Side-chain requirements for a minibinder against the exodeoxyribonuclease 7 small subunit

The surface covered by the binder ran along the helices of the bacterial exodeoxyribonuclease 7 small subunit, where a strip of largely nonpolar side chains was bordered by glutamates and other polar residues. The starting design, a 91-residue minibinder, laid two helices against it. All structures and effects on binding described here were computed with a model rather than measured.

Target sequence: MPEKTFEQAISELEKIVEELEKGELSLEDSIKRFEKGMKLSKLCNDKLNQVEQKMKKLVKTDDGFQLEIM

Starting binder sequence: MSEAELDAAPDRIERIISRALRVVIRRIRRAGYDDSDDDPYDDLDDDDPSDDIADRLRRLLSLIDSLVEDFPGSPYIESLRQEVLAELRRR

Predicted complex (target, then binder):
């Protein structure tokens, strides 16, 4: 799958946290794993912003005729 | 994605990444604390063992600053950021 869904990215992020909480990683590897988690969280946030911007465009195209559906 | 899921998603993401950050901060603090308390290896070096910890804290702080931009006003992330700053000041 070349593209992650939002839920897939969240699941990977939760896995990273679980691995960190096990306490079996070295300190260096823990920081690297956290950095990967940050990139995933940024990806998730970017996807949310894209959806939010799309919803704002739908509202702006009509000021009362279209139902606001997402 | 429903409106409720969209409204809750930023908070969910914030909580997950904050858990990870808290774990990393604890790991760094324990590494510095245990090393400085019990270990008279060398006290002749100009390089304090806390230099390695300070470098890791600075790297983490840089990552946290990026995270704050993604979650502005987060009380969890800001609190953890202040913990890192406090640890740096102690070094």
């Amino acid at each position: 799958m070349p593209e992650k869904t939002f839920e897939q990215a969240i699941s990977e992020l939760e896995k990273i946290v679980e691995e960190l909480e096990k306490g079996e990683l070295s300190l260096e590897d823990s920081i690297k794993r956290f950095e990967k988690g940050m990139k995933l969280s940024k990806l998730c946030n970017d996807k949310l912003n894209q959806v939010e911007q799309k919803m704002k465009k739908l509202v702006k195209t009509d000021d009362g005729f279209q139902l606001e559906i997402m | 994605m429903s409106e409720a899921e969209l409204d809750a998603a930023p908070d969910r993401i914030e909580r997950i990444i904050s858990r990870a950050l808290r774990v990393v901060i604890r790991r760094i603090r324990r590494a510095g604390y245990d090393d400085s308390d019990d270990d008279p290896y060398d006290d002749l070096d100009d390089d304090d063992p806390s230099d390695d910890i300070a470098d890791r804290l600075r790297r983490l702080l840089s990552l946290i600053d990026s995270l704050v931009e993604d979650f502005p006003g987060s009380p969890y992330i800001e609190s953890l950021r202040q913990e890192v700053l406090a640890e740096l000041r102690r070094r």

Each step mutated the binder and was compared with the baseline, the best design up to that point.

The first step changed Met1 to Pro, Ile13 to Val, Asp37 to Glu and Arg56 to Asp. Met1 had touched target Phe6, Ile13 had met target Phe6, Ile10, Ser41 and Cys44, and Asp37 had no steady partner. Arg56 had lain against target Leu27 and Ile31 and paired with Glu28. The set was predicted to be tolerated but was not adopted. Val13 kept all its partners except Ile10, while Pro1 lost contact and Asp56 retained only Ile31, suggesting that the Glu28 salt bridge was dispensable here.

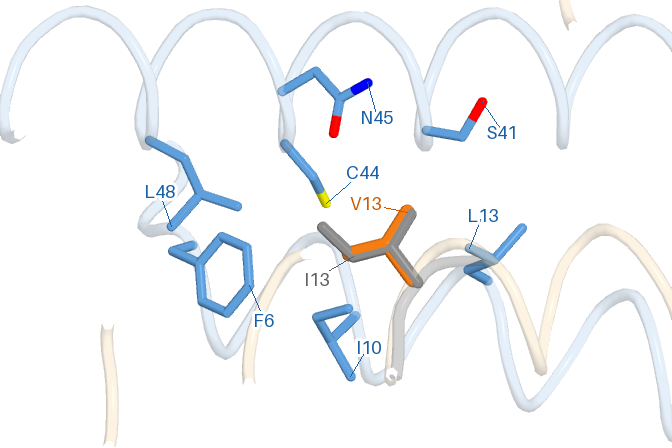
Ile13 to Val near target Phe6, Ile10, Ser41 and Cys44, with the old side chain gray, the new one orange and target residues blue. Dashes in these pictures mark polar contacts in a single prediction; the text follows the consensus of the predictions, so the two can differ.

The second step combined Ala20 to Asp, Arg56 to Glu, Leu63 to Ile and Leu67 to Ile. Ala20 had rested on target Phe34, Arg56 by Glu28, Leu63 on Phe34, Glu35 and Met38, and Leu67 on Met38. The prediction was severely damaging, and no reliable bound arrangement emerged. Burying a carboxylate beside Phe34 is a plausible cause, although no mutation was isolated.

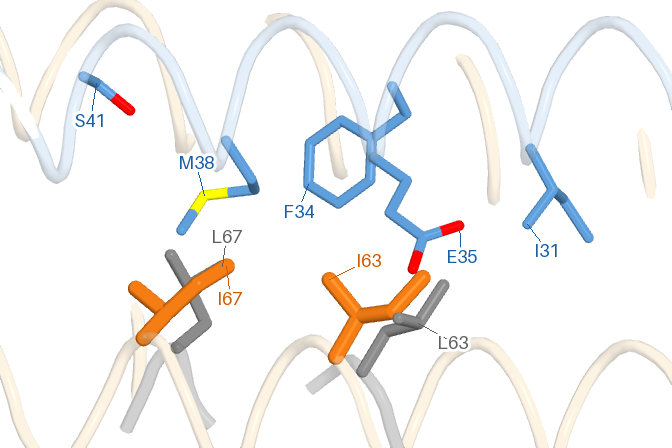
Leu63 to Ile and Leu67 to Ile, with target Phe34, Glu35 and Met38.

Binder Asp70, which formed a salt bridge with target Lys42 and a backbone hydrogen bond to Asn45, was next changed to Ser. This was predicted to be tolerated, leaving the baseline in place. The backbone bond survived and binder Ser66 gained contact with target Met38, so the lost charge pair apparently mattered little.

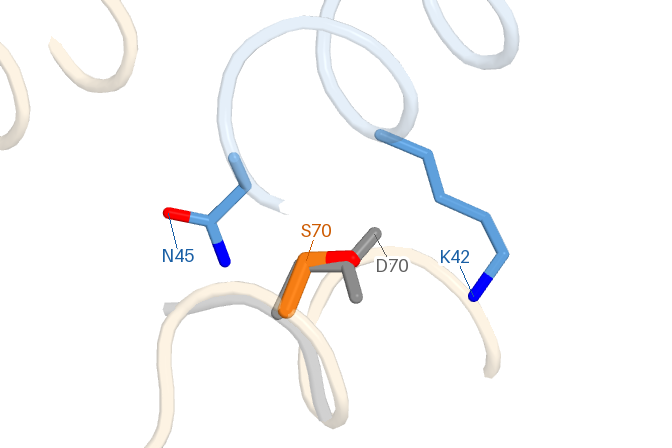
Asp70 to Ser, with target Lys42 and Asn45.

The fourth step changed Pro10 to Arg, in the binder's first helix, where proline had touched only target Leu48. The mutation was predicted to be advantageous and entered the baseline. Arg10 kept that contact, hydrogen-bonded to target Asn45 and Asn49, and formed a salt bridge with Glu52. Its long side chain probably suited a site with a leucine beside polar groups, and removing proline may also have steadied the helix.

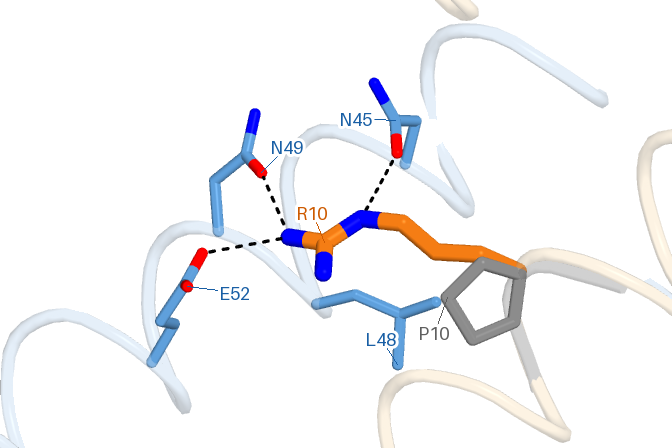
Pro10 to Arg, with target Asn45, Leu48, Asn49 and Glu52.

Arg10 to Met, Arg12 to Tyr, Ile13 to Pro and Leu63 to Met followed. Besides the Arg10 network, these positions supplied a salt bridge from Arg12 to target Glu14 and packing by Ile13 near Cys44 and Leu63 near Phe34. Together they were predicted to be damaging. Tyr12 hydrogen-bonded to Glu14 and Met63 additionally reached target Ile31, but Met10 held only Leu48. The missing polar bonds and a proline within the helix were likely costs.

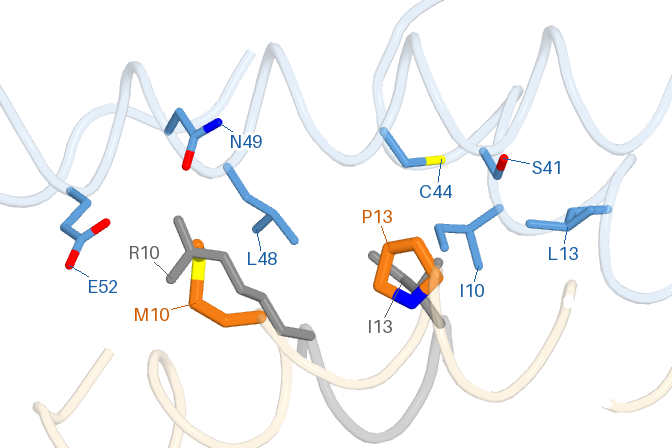
Ile13 to Pro and Arg10 to Met, with target Ile10, Cys44, Leu48 and Glu52.

In the sixth step, binder Ala20, which sat against target Phe34, became Thr. The model predicted a damaging effect. Thr20 touched target Val17 and Leu20 instead, and binder Val23 lost target Glu21. A branched, partly polar side chain probably fitted poorly in this tight, nonpolar space.

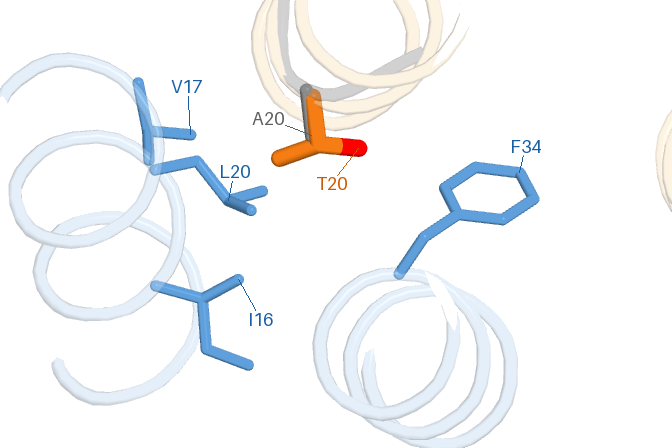
Ala20 to Thr, with target Val17, Leu20 and Phe34.

Ser66 to Pro altered a residue in the binder's second helix that only grazed target Met38. It was predicted to be damaging. Pro66 had no steady partner, binder Leu63 lost Met38, and Arg10 lost its bond to target Asn45. Since proline cannot donate a backbone hydrogen bond, a distorted helix may have shifted the wider interface.

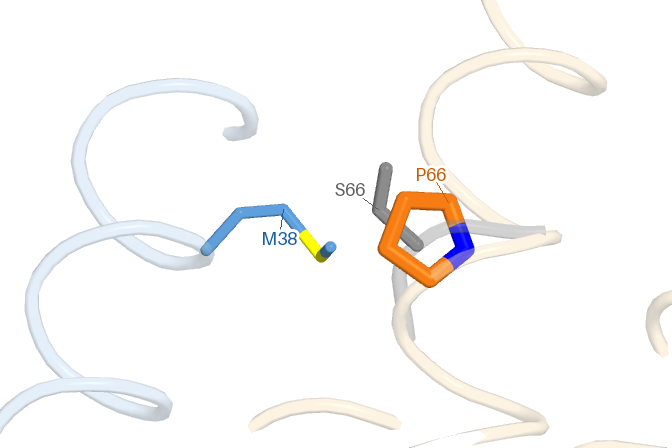
Ser66 to Pro, with target Met38.

The eighth step made Ala9 to Arg, Ile13 to Thr, Ile16 to Leu and Leu63 to Asp. On the target, Ala9 had touched Leu48; Ile13 had touched Phe6, Ser41 and Cys44; Ile16 had met Leu13, Glu14 and Val17; and Leu63 had met Phe34, Glu35 and Met38. The combination was predicted to be advantageous, and all four were carried forward. Arg9 added target Phe6 and a salt bridge to Glu7, Thr13 exchanged Phe6 for Ile10, and Leu16 also gained Ile10. These gains may have outweighed placing Asp63 near the like-charged Glu35, though none could be credited individually.

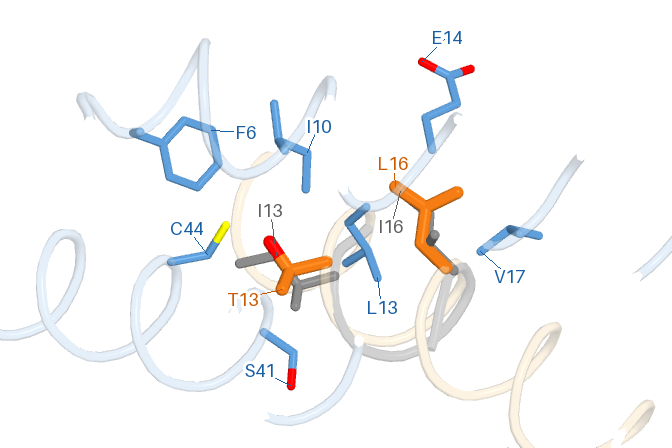
Ile13 to Thr and Ile16 to Leu, with target Ile10, Leu13, Val17, Ser41 and Cys44.

Next came Leu6 to Phe, Arg9 to Ala, Arg10 to Asn and Arg56 to Ala. Leu6 had packed against target Leu48 and Glu52, and the arginines had paired with target Glu7, Glu52 and Glu28, respectively. This step was predicted to be strongly damaging. Phe6 of the binder kept the leucine's partners, but all three salt bridges vanished and Asn10 scarcely reached target Asn45 and Leu48. Shorter, neutral residues presumably could not engage the acidic border.

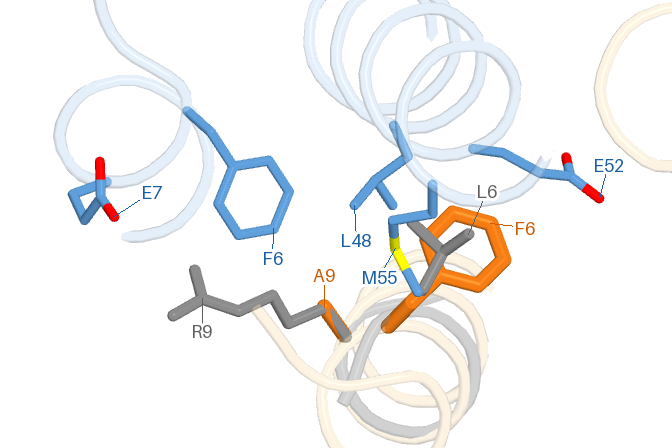
Leu6 to Phe and Arg9 to Ala, with target Phe6, Glu7, Leu48 and Glu52.

The tenth step changed Arg10 to Ala, Thr13 to Ser, Arg27 to Ile and Ala31 to Gly. Arg10 had held its polar network and Thr13 had met target Ile10, Ser41 and Cys44. Arg27 had hydrogen-bonded to target Ser30 and the Leu25 backbone, and both it and, faintly, Ala31 had touched Leu27. A damaging result was predicted. Ala10 and Ser13 made only marginal contacts, Gly31 made none, and Ile27 kept just Leu27, suggesting a loss of grip at both ends of the helix.

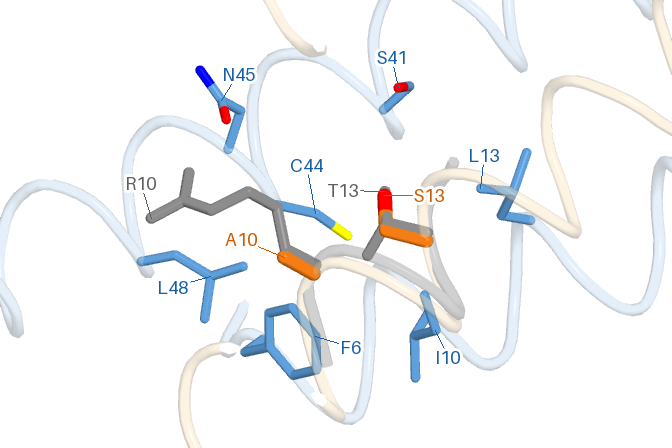
Thr13 to Ser and Arg10 to Ala, with target Ile10, Ser41, Cys44 and Leu48.

Glu3 to Arg, Leu6 to Ala, Arg12 to Met and Arg19 to Asp were then combined. Glu3 had brushed target Met55, Leu6 had covered Leu48 and Glu52, and Arg12 and Arg19 had paired with Glu14 and Glu21. These mutations were predicted to be damaging. Arg3 gained nothing, Ala6 hardly reached Leu48, Met12 kept only target Ile10, and Asp19 faced Glu21. Thinner packing and less favorable charges probably both contributed.

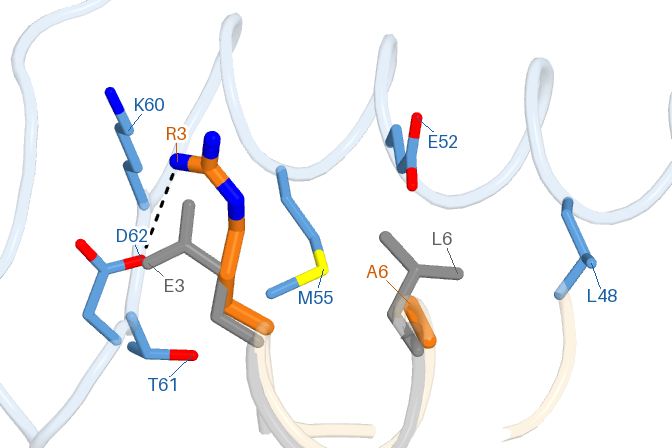
Leu6 to Ala and Glu3 to Arg, with target Leu48, Glu52 and Met55.

The twelfth step comprised Leu6 to Ile, Ile17 to Thr, Arg19 to Glu and Leu67 to Met. Leu6 had lain on target Leu48 and Glu52, Ile17 on Phe34, Gly37, Met38 and Ser41, Arg19 on Val17 and Glu21, and Leu67 on Met38. The predicted effect was damaging. Although Met67 gained Phe34, Thr17 retained only Ser41, now with a hydrogen bond, and Glu19 approached Glu21. Lost central packing and charge repulsion were the likeliest explanations.

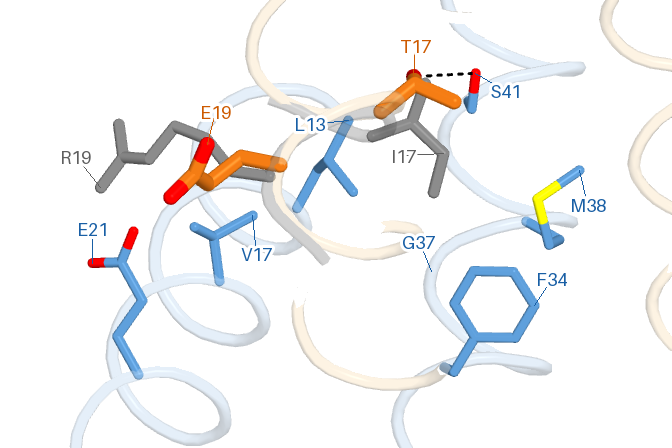
Ile17 to Thr and Arg19 to Glu, with target Glu21, Phe34, Met38 and Ser41.

Leu6 to Ile was then made alone, again replacing the residue against target Leu48 and Glu52. It was predicted to be tolerated, and the baseline stood. Ile6 traded Leu48 for target Val51 and Met55, apparently an even exchange, which pointed to the other mutations as the source of the preceding loss.

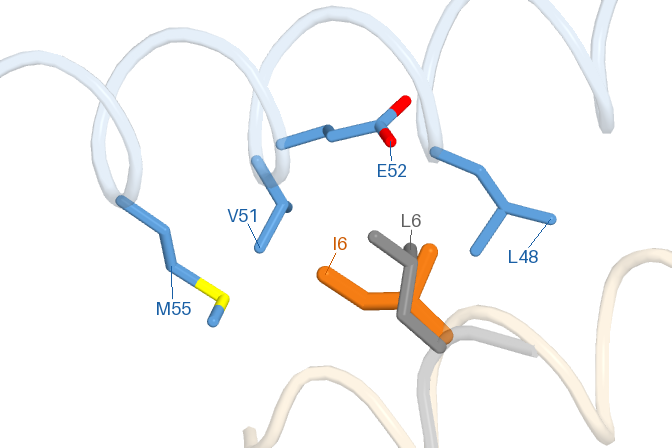
Leu6 to Ile, with target Leu48, Val51, Glu52 and Met55.

The fourteenth step introduced Val23 to Thr, Asp35 to Ala, Asp63 to Leu and Arg91 to Gln. Val23 had touched target Leu20 and Glu21, Asp63 had touched Phe34 and Met38, and the two loop residues lacked steady partners. Predicted to be tolerated, the set was not retained. Thr23 kept Leu20, and Leu63 packed against target Phe34, Glu35 and Met38. Removing the like-charge pair brought no evident gain, so position 63 seemed permissive.

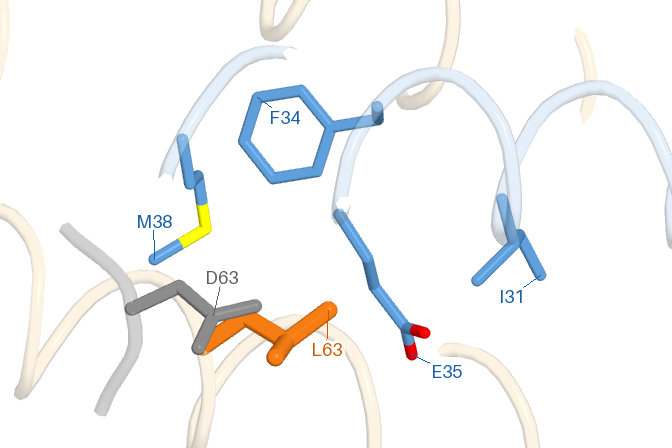
Asp63 to Leu, with target Phe34, Glu35 and Met38.

Leu16 to Ala, Ala20 to Leu, Leu21 to Phe and Arg56 to His came next. Leu16 had spanned target Ile10, Leu13, Glu14 and Val17, Ala20 and Leu21 had flanked Phe34, and Arg56 had met Leu27 and Glu28. The model predicted this to be highly damaging. Ala16 kept only Leu13 and His56 lost contact. Binder Leu20 and Phe21 gained partners, yet Thr13 lost its packing, suggesting that the added bulk lifted the helix away.

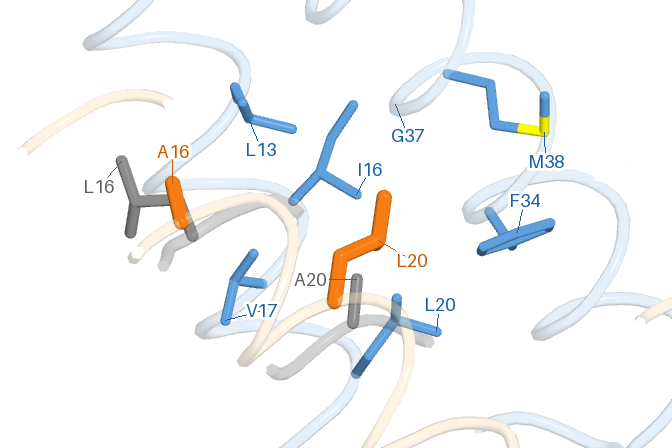
Ala20 to Leu and Leu16 to Ala, with target Leu13, Val17, Phe34 and Gly37.

The sixteenth step brought together Arg10 to Met, Arg12 to Val, Leu16 to Ile and Arg19 to Glu. The arginines had paired with target Glu52, Glu14 and Glu21, while Leu16 had stretched from target Ile10 to Val17. A heavily damaging effect was predicted. All three salt bridges disappeared, Ile16 lost Val17, and Glu19 lay near Glu21, again suggesting that the first helix relied on positive charge.

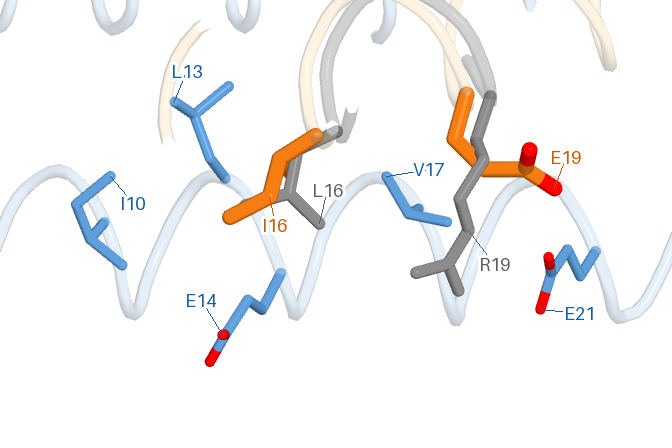
Leu16 to Ile and Arg19 to Glu, with target Ile10, Glu14, Val17 and Glu21.

Binder Leu21, whose only partner was target Phe34, was then shortened to Ala. The mutation was predicted to be tolerated, with no change of baseline. Ala21 still touched the ring, so the rest of the leucine probably contributed little.

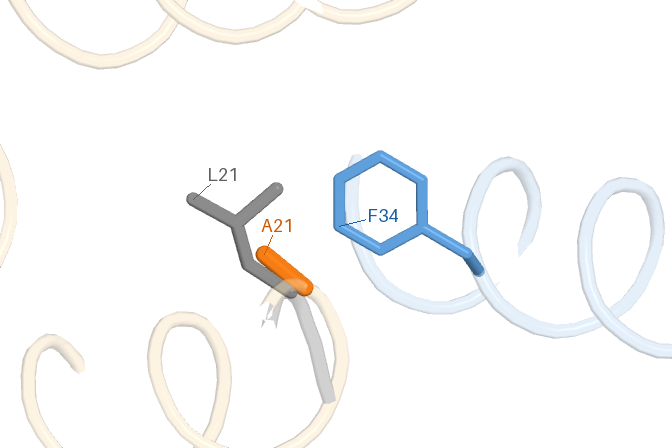
Leu21 to Ala, with target Phe34.

The eighteenth step made Glu3 to Leu, Ile17 to Glu, Arg56 to Lys and Phe71 to Arg. Glu3 had grazed target Met55, Ile17 had packed between Phe34 and Ser41, Arg56 had met Leu27 and Glu28, and Phe71 had covered Ser41 and Asn45. The result was predicted to be severely damaging. Leu3 packed against Met55, but Lys56 and Arg71 had no steady partners. Glu17 hydrogen-bonded to Ser41 and Asn45 while abandoning Phe34, Gly37 and Met38, probably a poor trade at the center of the interface.

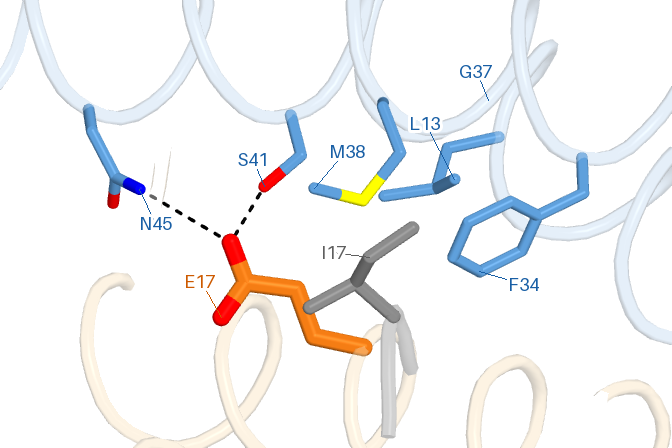
Ile17 to Glu, with target Phe34, Met38, Ser41 and Asn45.

The best design was therefore that of the eighth step, carrying Ala9 to Arg, Pro10 to Arg, Ile13 to Thr, Ile16 to Leu and Leu63 to Asp. Its predicted binding was far better than that of the starting design, and its interface was modelled with confidence.

Final binder sequence: MSEAELDARRDRTERLISRALRVVIRRIRRAGYDDSDDDPYDDLDDDDPSDDIADRLRRLLSDIDSLVEDFPGSPYIESLRQEVLAELRRR

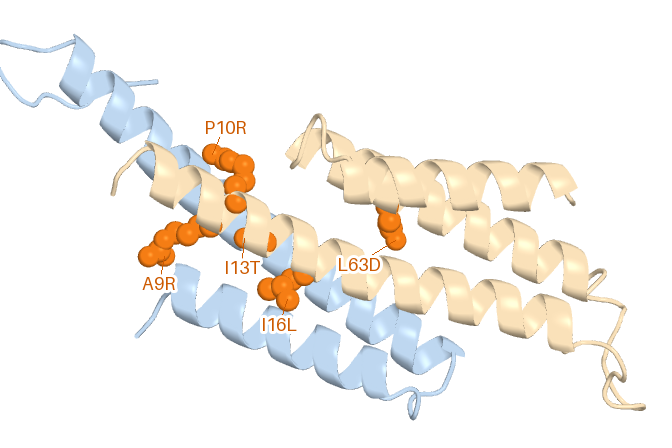
The final complex, with the target pale blue, the binder pale orange and the side chains that differ from the start as orange spheres.

Overall, the predictions favored a first helix with a nonpolar center and positively charged edges. The clearest gain came from binder Arg10, reaching target Asn45, Leu48, Asn49 and Glu52. Combined mutations also supported Arg9, Arg12 and Arg19 opposite target Glu7, Glu14 and Glu21, and less directly Arg27 beside target Ser30. In the center, the favored binder residues were Leu16 over target Ile10 to Val17, Ile17 against Phe34 and Met38, and a small Ala20 against Phe34, with Thr13 by Ser41 and Cys44. Position 6 accepted Leu or Ile, and positions 21, 56, 63 and 70 allowed some latitude. The predictions disfavored introducing proline into the helices and placing threonine at position 20; on the evidence of combined mutations, they also argued against bulk or charge at 20, polar residues at 17 and acidic residues at 19.